Interviewer: The target is a DUF465 domain-containing protein from Alphaproteobacteria: MRSSFQPKGRSLGMSNTPHTLGEEFPGQLEAIHALKAKNARFAQILEEYDSVNDRIHRAETKIEPVSQEEETNLRKQRLALKDRIAEALAEA

The starting binder is a nanobody: QLQLVESGGGLVQAGGSMRLSCAASGSIIGYRIGWHRQAPGKQRELVAAINVLTTTYDDSVKGRFTISRDNTKNTVYLQMNSLKVEDTAVYYCARLGYSPSSDDYWGQGTQVTVSS

How does it sit?

Designer: Numbering sequentially along each chain, its CDR1 loop meets target Ala80 and Arg84, CDR2 gathers around target Glu48, and CDR3 reaches target Arg41, Ile45 and Glu91. Every structure and outcome here is computed, not measured.

Interviewer: True or false: a binder with L96Y and Y98L would outperform the start.

Designer: False, it is predicted to do far worse. In CDR3, Leu96 rests on target Arg41, and Tyr98 on target Ile45 and Arg84. The mutant has no reliable placement, so contacts cannot explain the loss.

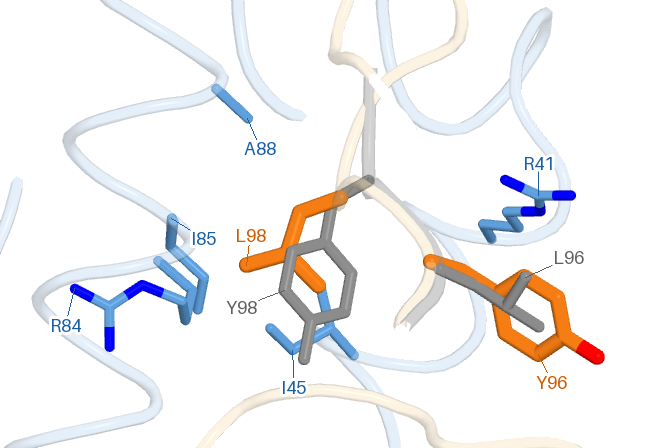
L96Y and Y98L are overlaid on the parent pose near target Arg41, Ile45 and Arg84, with old side chains gray, new ones orange and target residues blue. These views use one predicted model apiece and draw its polar contacts as dashes; the discussion ignores those that don't recur across predictions.

Interviewer: Rate Y98L with S99I.

Designer: Beneficial, the prediction says, and this becomes the parent sequence. Binder Leu98 nestles against target Arg41, Phe42 and Ile45, a partly greasy patch that plausibly suits leucine. Binder Ile99 gives up serine's hydrogen bond to target Glu91 and only grazes target Asn39. Neither swap earns the credit alone.

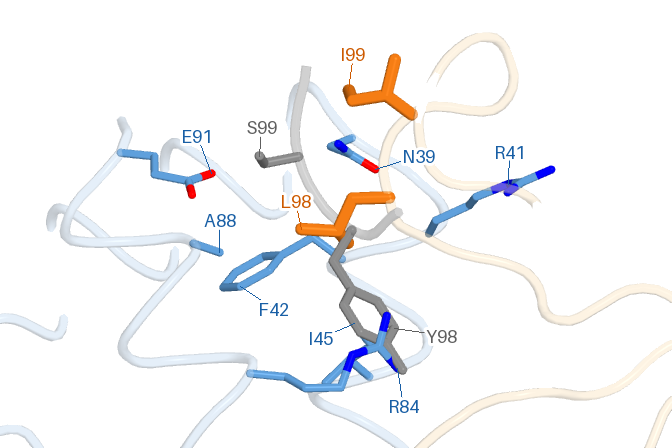
Y98L and S99I are shown with target Arg41, Phe42, Ile45 and Glu91.

Interviewer: Is N51R with L98N neutral for binding?

Designer: No, it is predicted to be very detrimental. Binder Asn51, in CDR2, lies against target Glu48, and Leu98 covers the greasy patch. Extra bulk or lost hydrophobic contact could be why no dependable pose emerges.

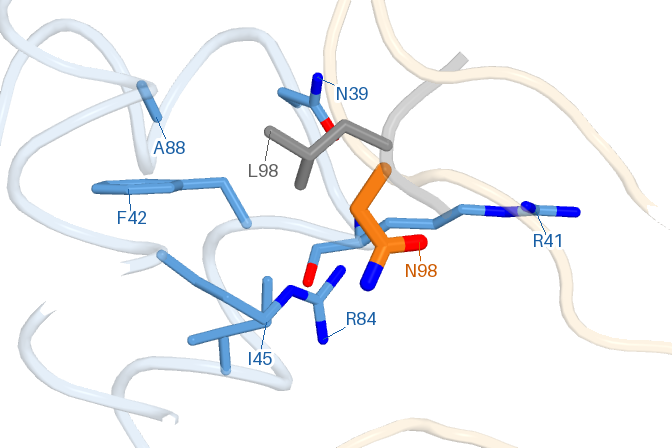
L98N is overlaid on the parent pose near target Phe42 and Ile45.

Interviewer: True or false: S101P would beat the parent sequence.

Designer: False, a tie is expected, so it is not kept. Neither serine nor proline at this CDR3 position holds a lasting target contact.

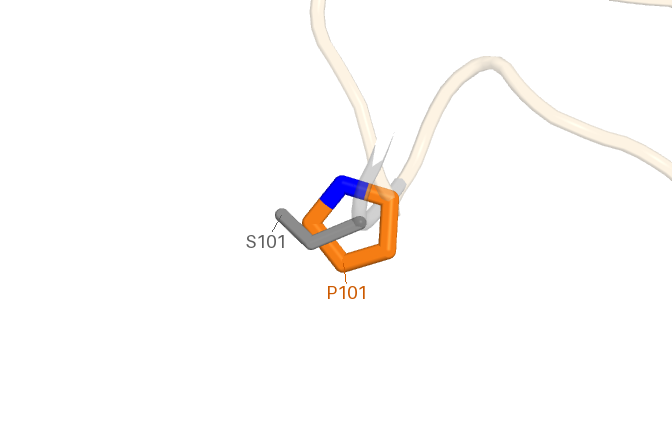
S101P is shown with no target residue close enough to draw.

Interviewer: How do you rate N51H with L98I?

Designer: Harmful, as modelled. Binder His51 adds a hydrogen bond to target Glu48, while Ile98 keeps target Phe42 and Ile45 but trades Arg41 for Arg84. Binder Gly30 and Pro100 lose contacts, which may outweigh the gains.

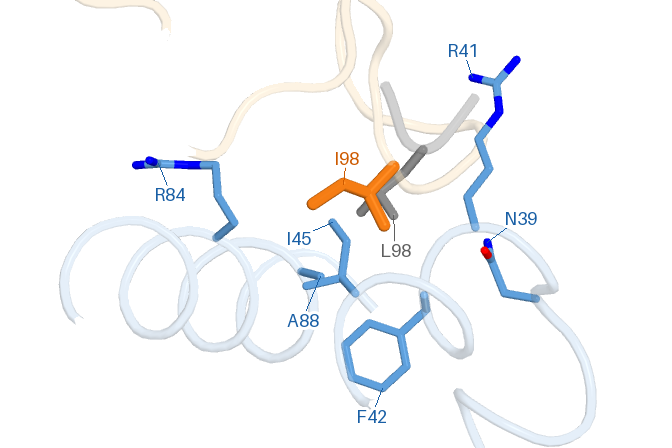
L98I is shown with target Arg41, Phe42, Ile45 and Arg84.

Interviewer: Is L98Q with D104Y a neutral change?

Designer: No, predicted binding falls sharply, with no credible pose. The swaps remove both leucine's hydrophobic side chain and the CDR3 salt bridge from Asp104 to target Arg41. Either could matter.

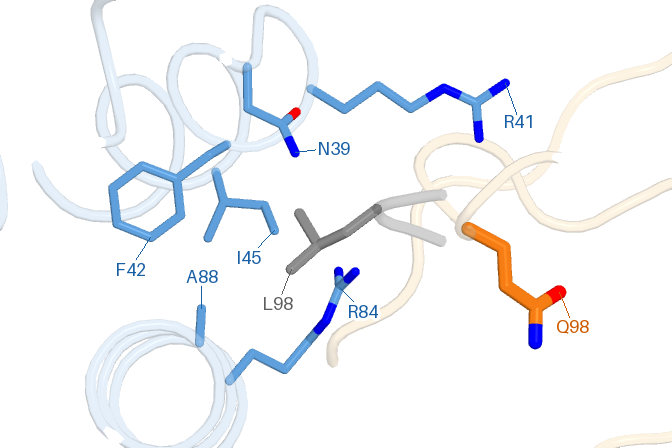
L98Q is overlaid on the parent pose near target Arg41 and Phe42.

Interviewer: True or false: Y31Q with G97E would bind better.

Designer: False, it is predicted to be far worse and cannot be placed reliably. Binder Tyr31 leans on target Arg84, and binder Gly97 hydrogen-bonds through its backbone to target Arg41. Glutamate could complement arginine, but may not fit where glycine does.

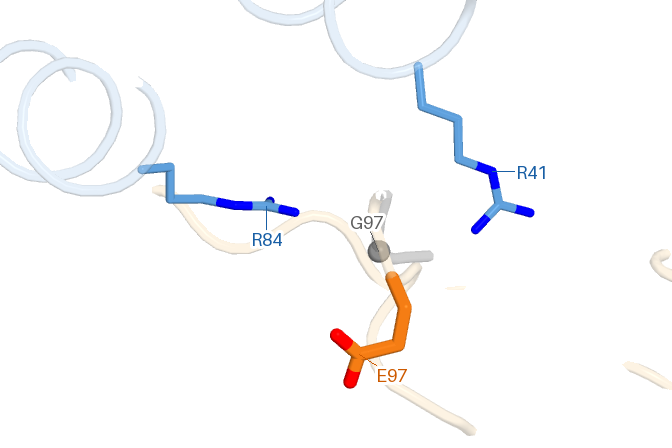
G97E is shown with target Arg41 and Arg84.

Interviewer: Rate V52K.

Designer: Very harmful, by prediction, with no settled pose. Binder Val52 touches the target's own Val52 and Gln77, and its backbone bonds to target Glu48. Long, charged lysine probably suits that snug spot poorly.

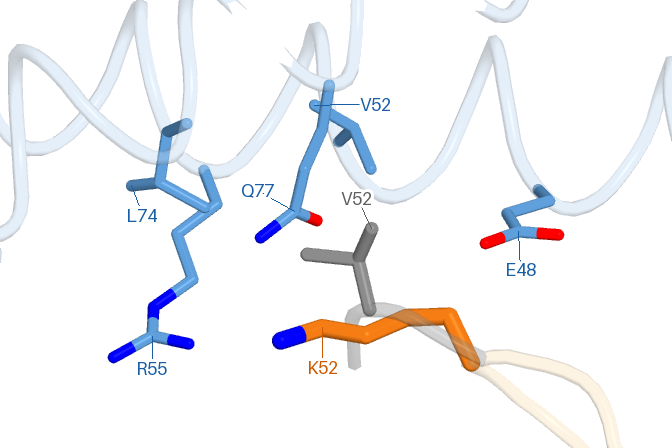
V52K is shown with target Glu48, Val52 and Gln77.

Interviewer: Is L53P with G97P neutral?

Designer: No, a large loss is predicted, and the pose is uncertain. Binder Leu53 lies along target Ser51, Val52 and Arg55, while binder Gly97 bonds to target Arg41. Proline restricts the backbone and lacks an amide hydrogen, so it could distort either loop.

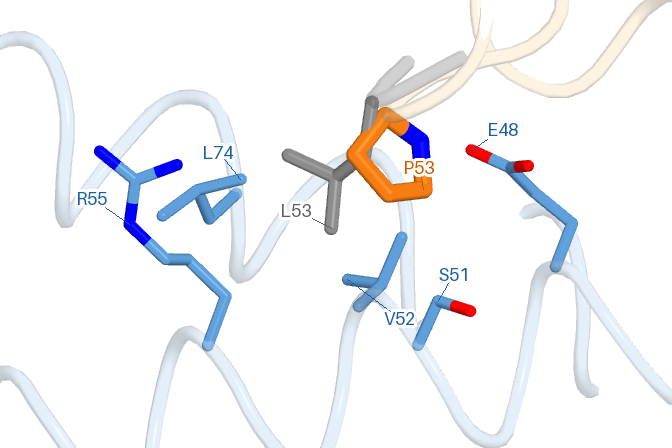
L53P is overlaid on the parent pose near target Ser51, Val52 and Arg55.

Interviewer: True or false: N51L would outperform the parent sequence.

Designer: True, as predicted, and it is carried forward. Leucine keeps asparagine's contact with target Glu48 and reaches target Leu81, which binder Val52 now touches too. A nonpolar side chain seems to fit better between these helical residues.

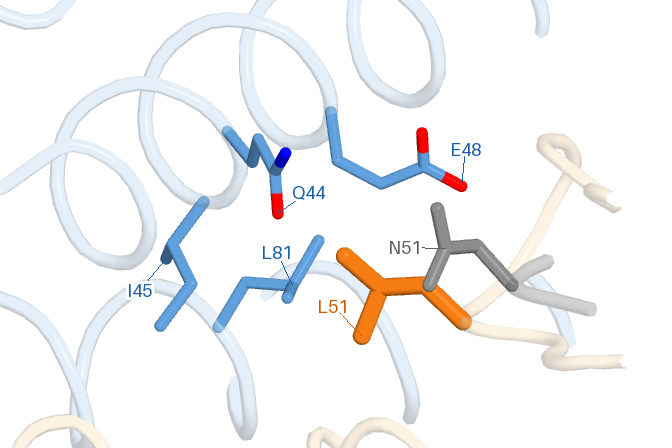
N51L is shown with target Ile45, Glu48 and Leu81.

Interviewer: Rate L53Y with L96W.

Designer: Very harmful, as computed. Binder Tyr53 leaves target Ser51 and Val52 for Glu70 and Leu74, and binder Trp96 presses on target Arg41, which leucine only brushed. Binder Leu51 loses target Leu81. The larger rings may displace useful packing.

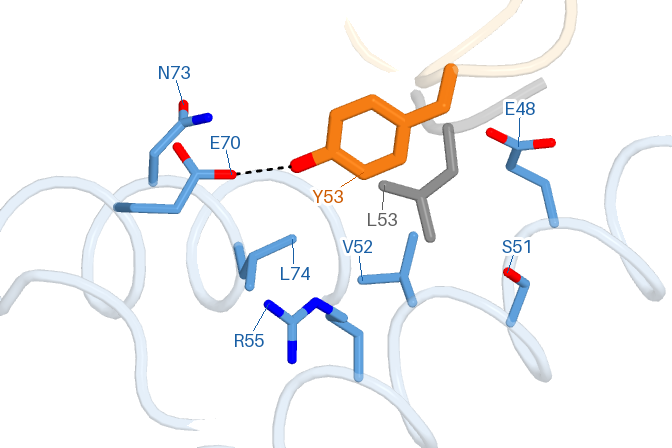
L53Y is shown with target Ser51, Val52, Glu70 and Leu74.

Interviewer: Is G30W with L51N neutral?

Designer: No, it is predicted to be much worse, with no trustworthy pose. Binder Gly30 skims target Ala80, Leu81 and Arg84. Restoring Asn51 undoes the last gain, but that earlier binder still had a pose, so crowding by tryptophan is the likely extra problem.

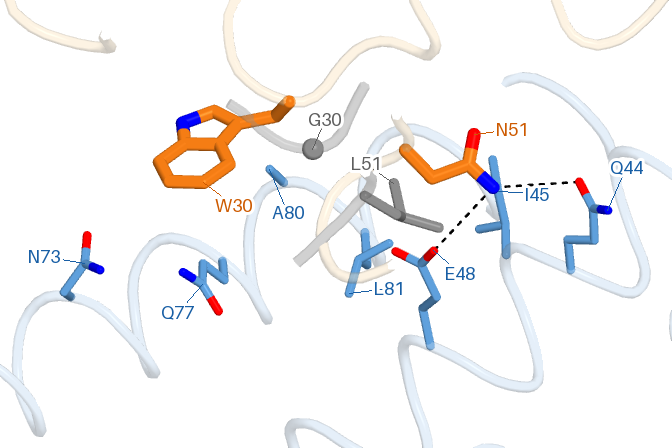
G30W and L51N are shown with target Glu48, Ala80 and Leu81.

Interviewer: True or false: L53D with L98D would improve binding.

Designer: False, it is expected to underperform badly. Binder Asp53 and Asp98 form salt bridges with target Arg55 and Arg84 respectively, but the leucines' packing on target Ser51, Val52 and Phe42 disappears. Binder Arg32 also nears the like-charged target Arg41. The bridges apparently cannot repay those costs.

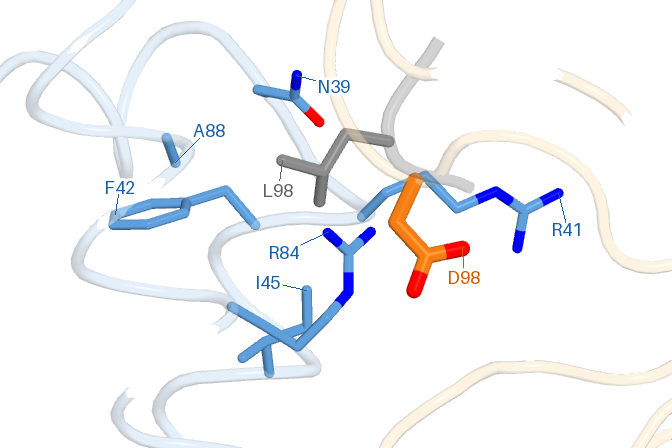
L98D is shown with target Arg41, Phe42 and Arg84.

Interviewer: Rate I29D with R32K.

Designer: Beneficial, as modelled, and this is the new parent sequence. In CDR1, Ile29 rested on target Gln77 and Ala80. Aspartate forms a salt bridge with target Lys76 and hydrogen bonds with target Gln77 and, through its backbone, Arg84. Binder Lys32 hydrogen-bonds to target Gln44, which arginine only grazed.

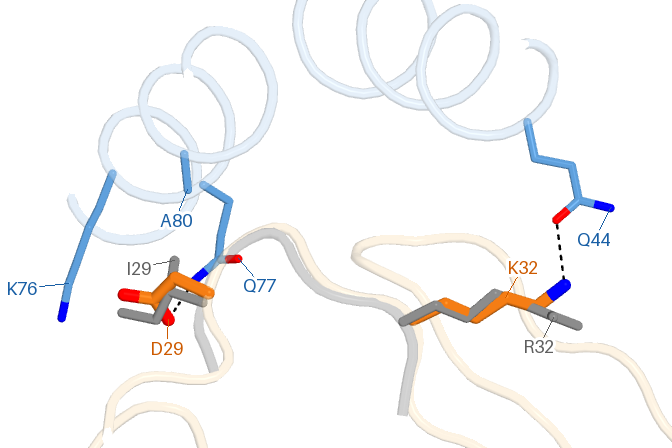
I29D and R32K are shown with target Gln44, Lys76 and Gln77.

Interviewer: Is G30L with L98T neutral?

Designer: No, it is predicted to be strongly detrimental. Binder Leu30 meets target Ala80 and Arg84, but both it and Asp29 let go of target Gln77. Binder Thr98 swaps packing on target Arg41, Phe42 and Ala88 for Ile45 and Arg84, plus a backbone bond to Phe42. Either shift could be responsible.

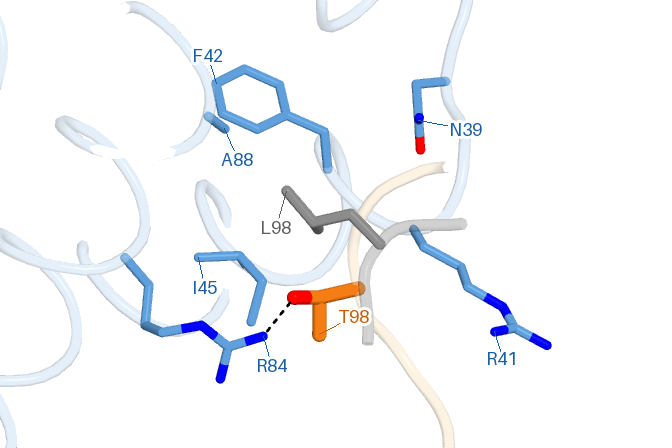
L98T is shown with target Phe42, Ile45 and Arg84.

Interviewer: True or false: L96Y with S101P would come out ahead.

Designer: False, the prediction is a tie, so the parent sequence stays. Binder Tyr96 touches target Arg41 more fully than leucine does, to no evident benefit, and Pro101 makes no steady contact.

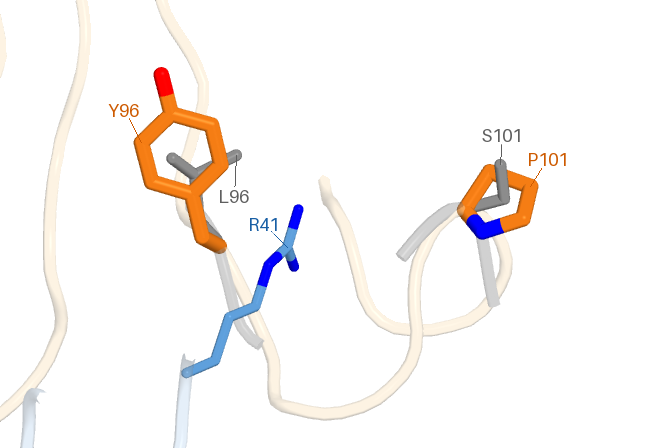
L96Y and S101P are shown with target Arg41.

Interviewer: Rate D29I.

Designer: Harmful, by prediction. Isoleucine still touches target Gln77 but loses the hydrogen bond to it and the salt bridge to target Lys76. Because binder Lys32 stays, this mutant suggests that aspartate helps in its own right.

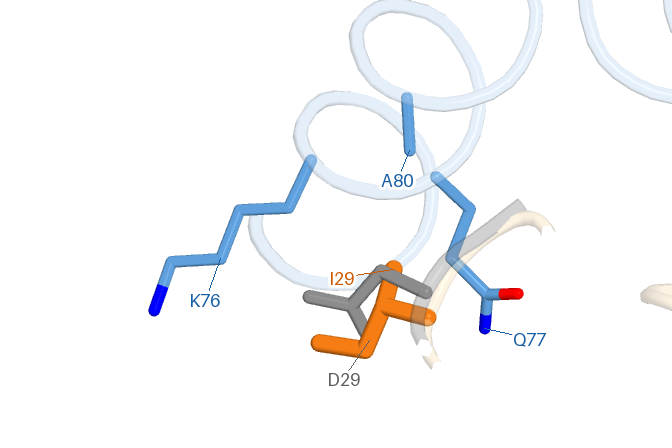
D29I is shown with target Lys76, Gln77 and Ala80.

Interviewer: Is S101P alone neutral on this parent sequence?

Designer: Yes, it is predicted to be neutral and is not kept. Once again, neither side chain steadily engages the target.

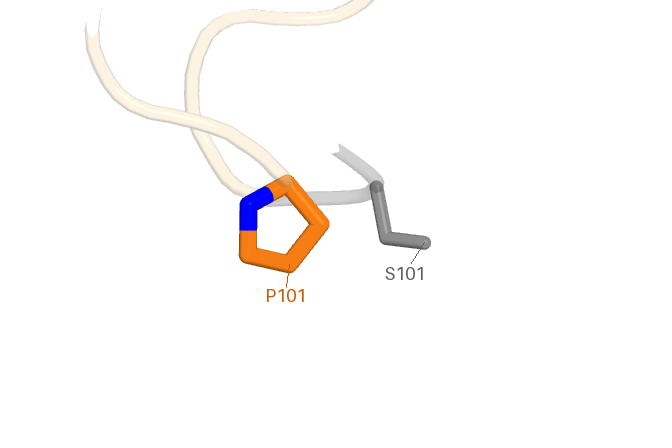
S101P is shown without any nearby target residue.

Interviewer: True or false: D29I with L96Y would outperform the parent sequence.

Designer: False, it is expected to underperform. Binder Ile29 again lacks the bridge to target Lys76, while Tyr96, like leucine, only brushes target Arg41. That fits the loss from D29I alone.

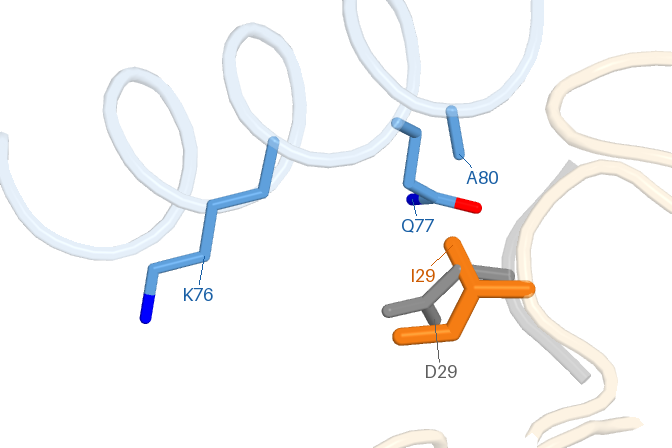
D29I is shown beside target Lys76, Gln77 and Ala80.

Interviewer: Which design is best overall?

Designer: The one carrying I29D, R32K, N51L, Y98L and S99I. It is predicted to bind far better than the start, with a confidently modelled interface: QLQLVESGGGLVQAGGSMRLSCAASGSIDGYKIGWHRQAPGKQRELVAAILVLTTTYDDSVKGRFTISRDNTKNTVYLQMNSLKVEDTAVYYCARLGLIPSSDDYWGQGTQVTVSS

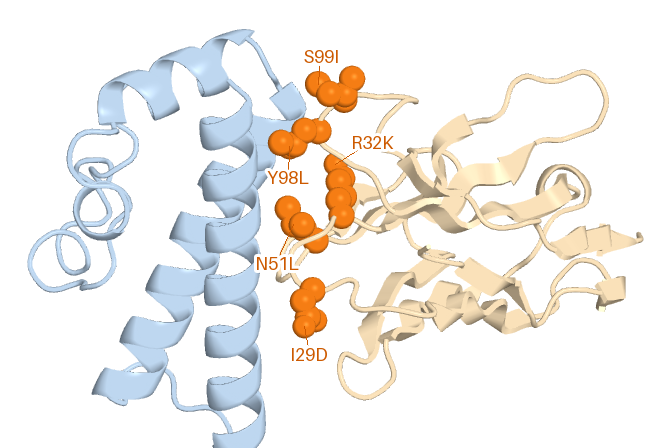
The final complex shows the target in pale blue and the binder in pale orange, with side chains changed from the start as orange spheres.

Interviewer: What does this target want from a binder?

Designer: In CDR1, the predictions favor aspartate at 29, facing target Lys76 and Gln77, with tiny Gly30 beside it. In CDR2, they favor nonpolar Leu51, Val52 and Leu53 against the target's helices, while that loop's backbone bonds to target Glu48. In CDR3, they favor Leu98 on target Phe42, with Gly97 and Asp104 holding target Arg41, though the evidence for these three and for Leu53 comes from paired swaps. Binder position 101 tolerates proline.

The predictions disfavor lysine at binder position 52 and isoleucine at 29. They also disfavor mutants with bulk at 30 or polar side chains at 98, and new salt bridges bought by giving up leucine packing.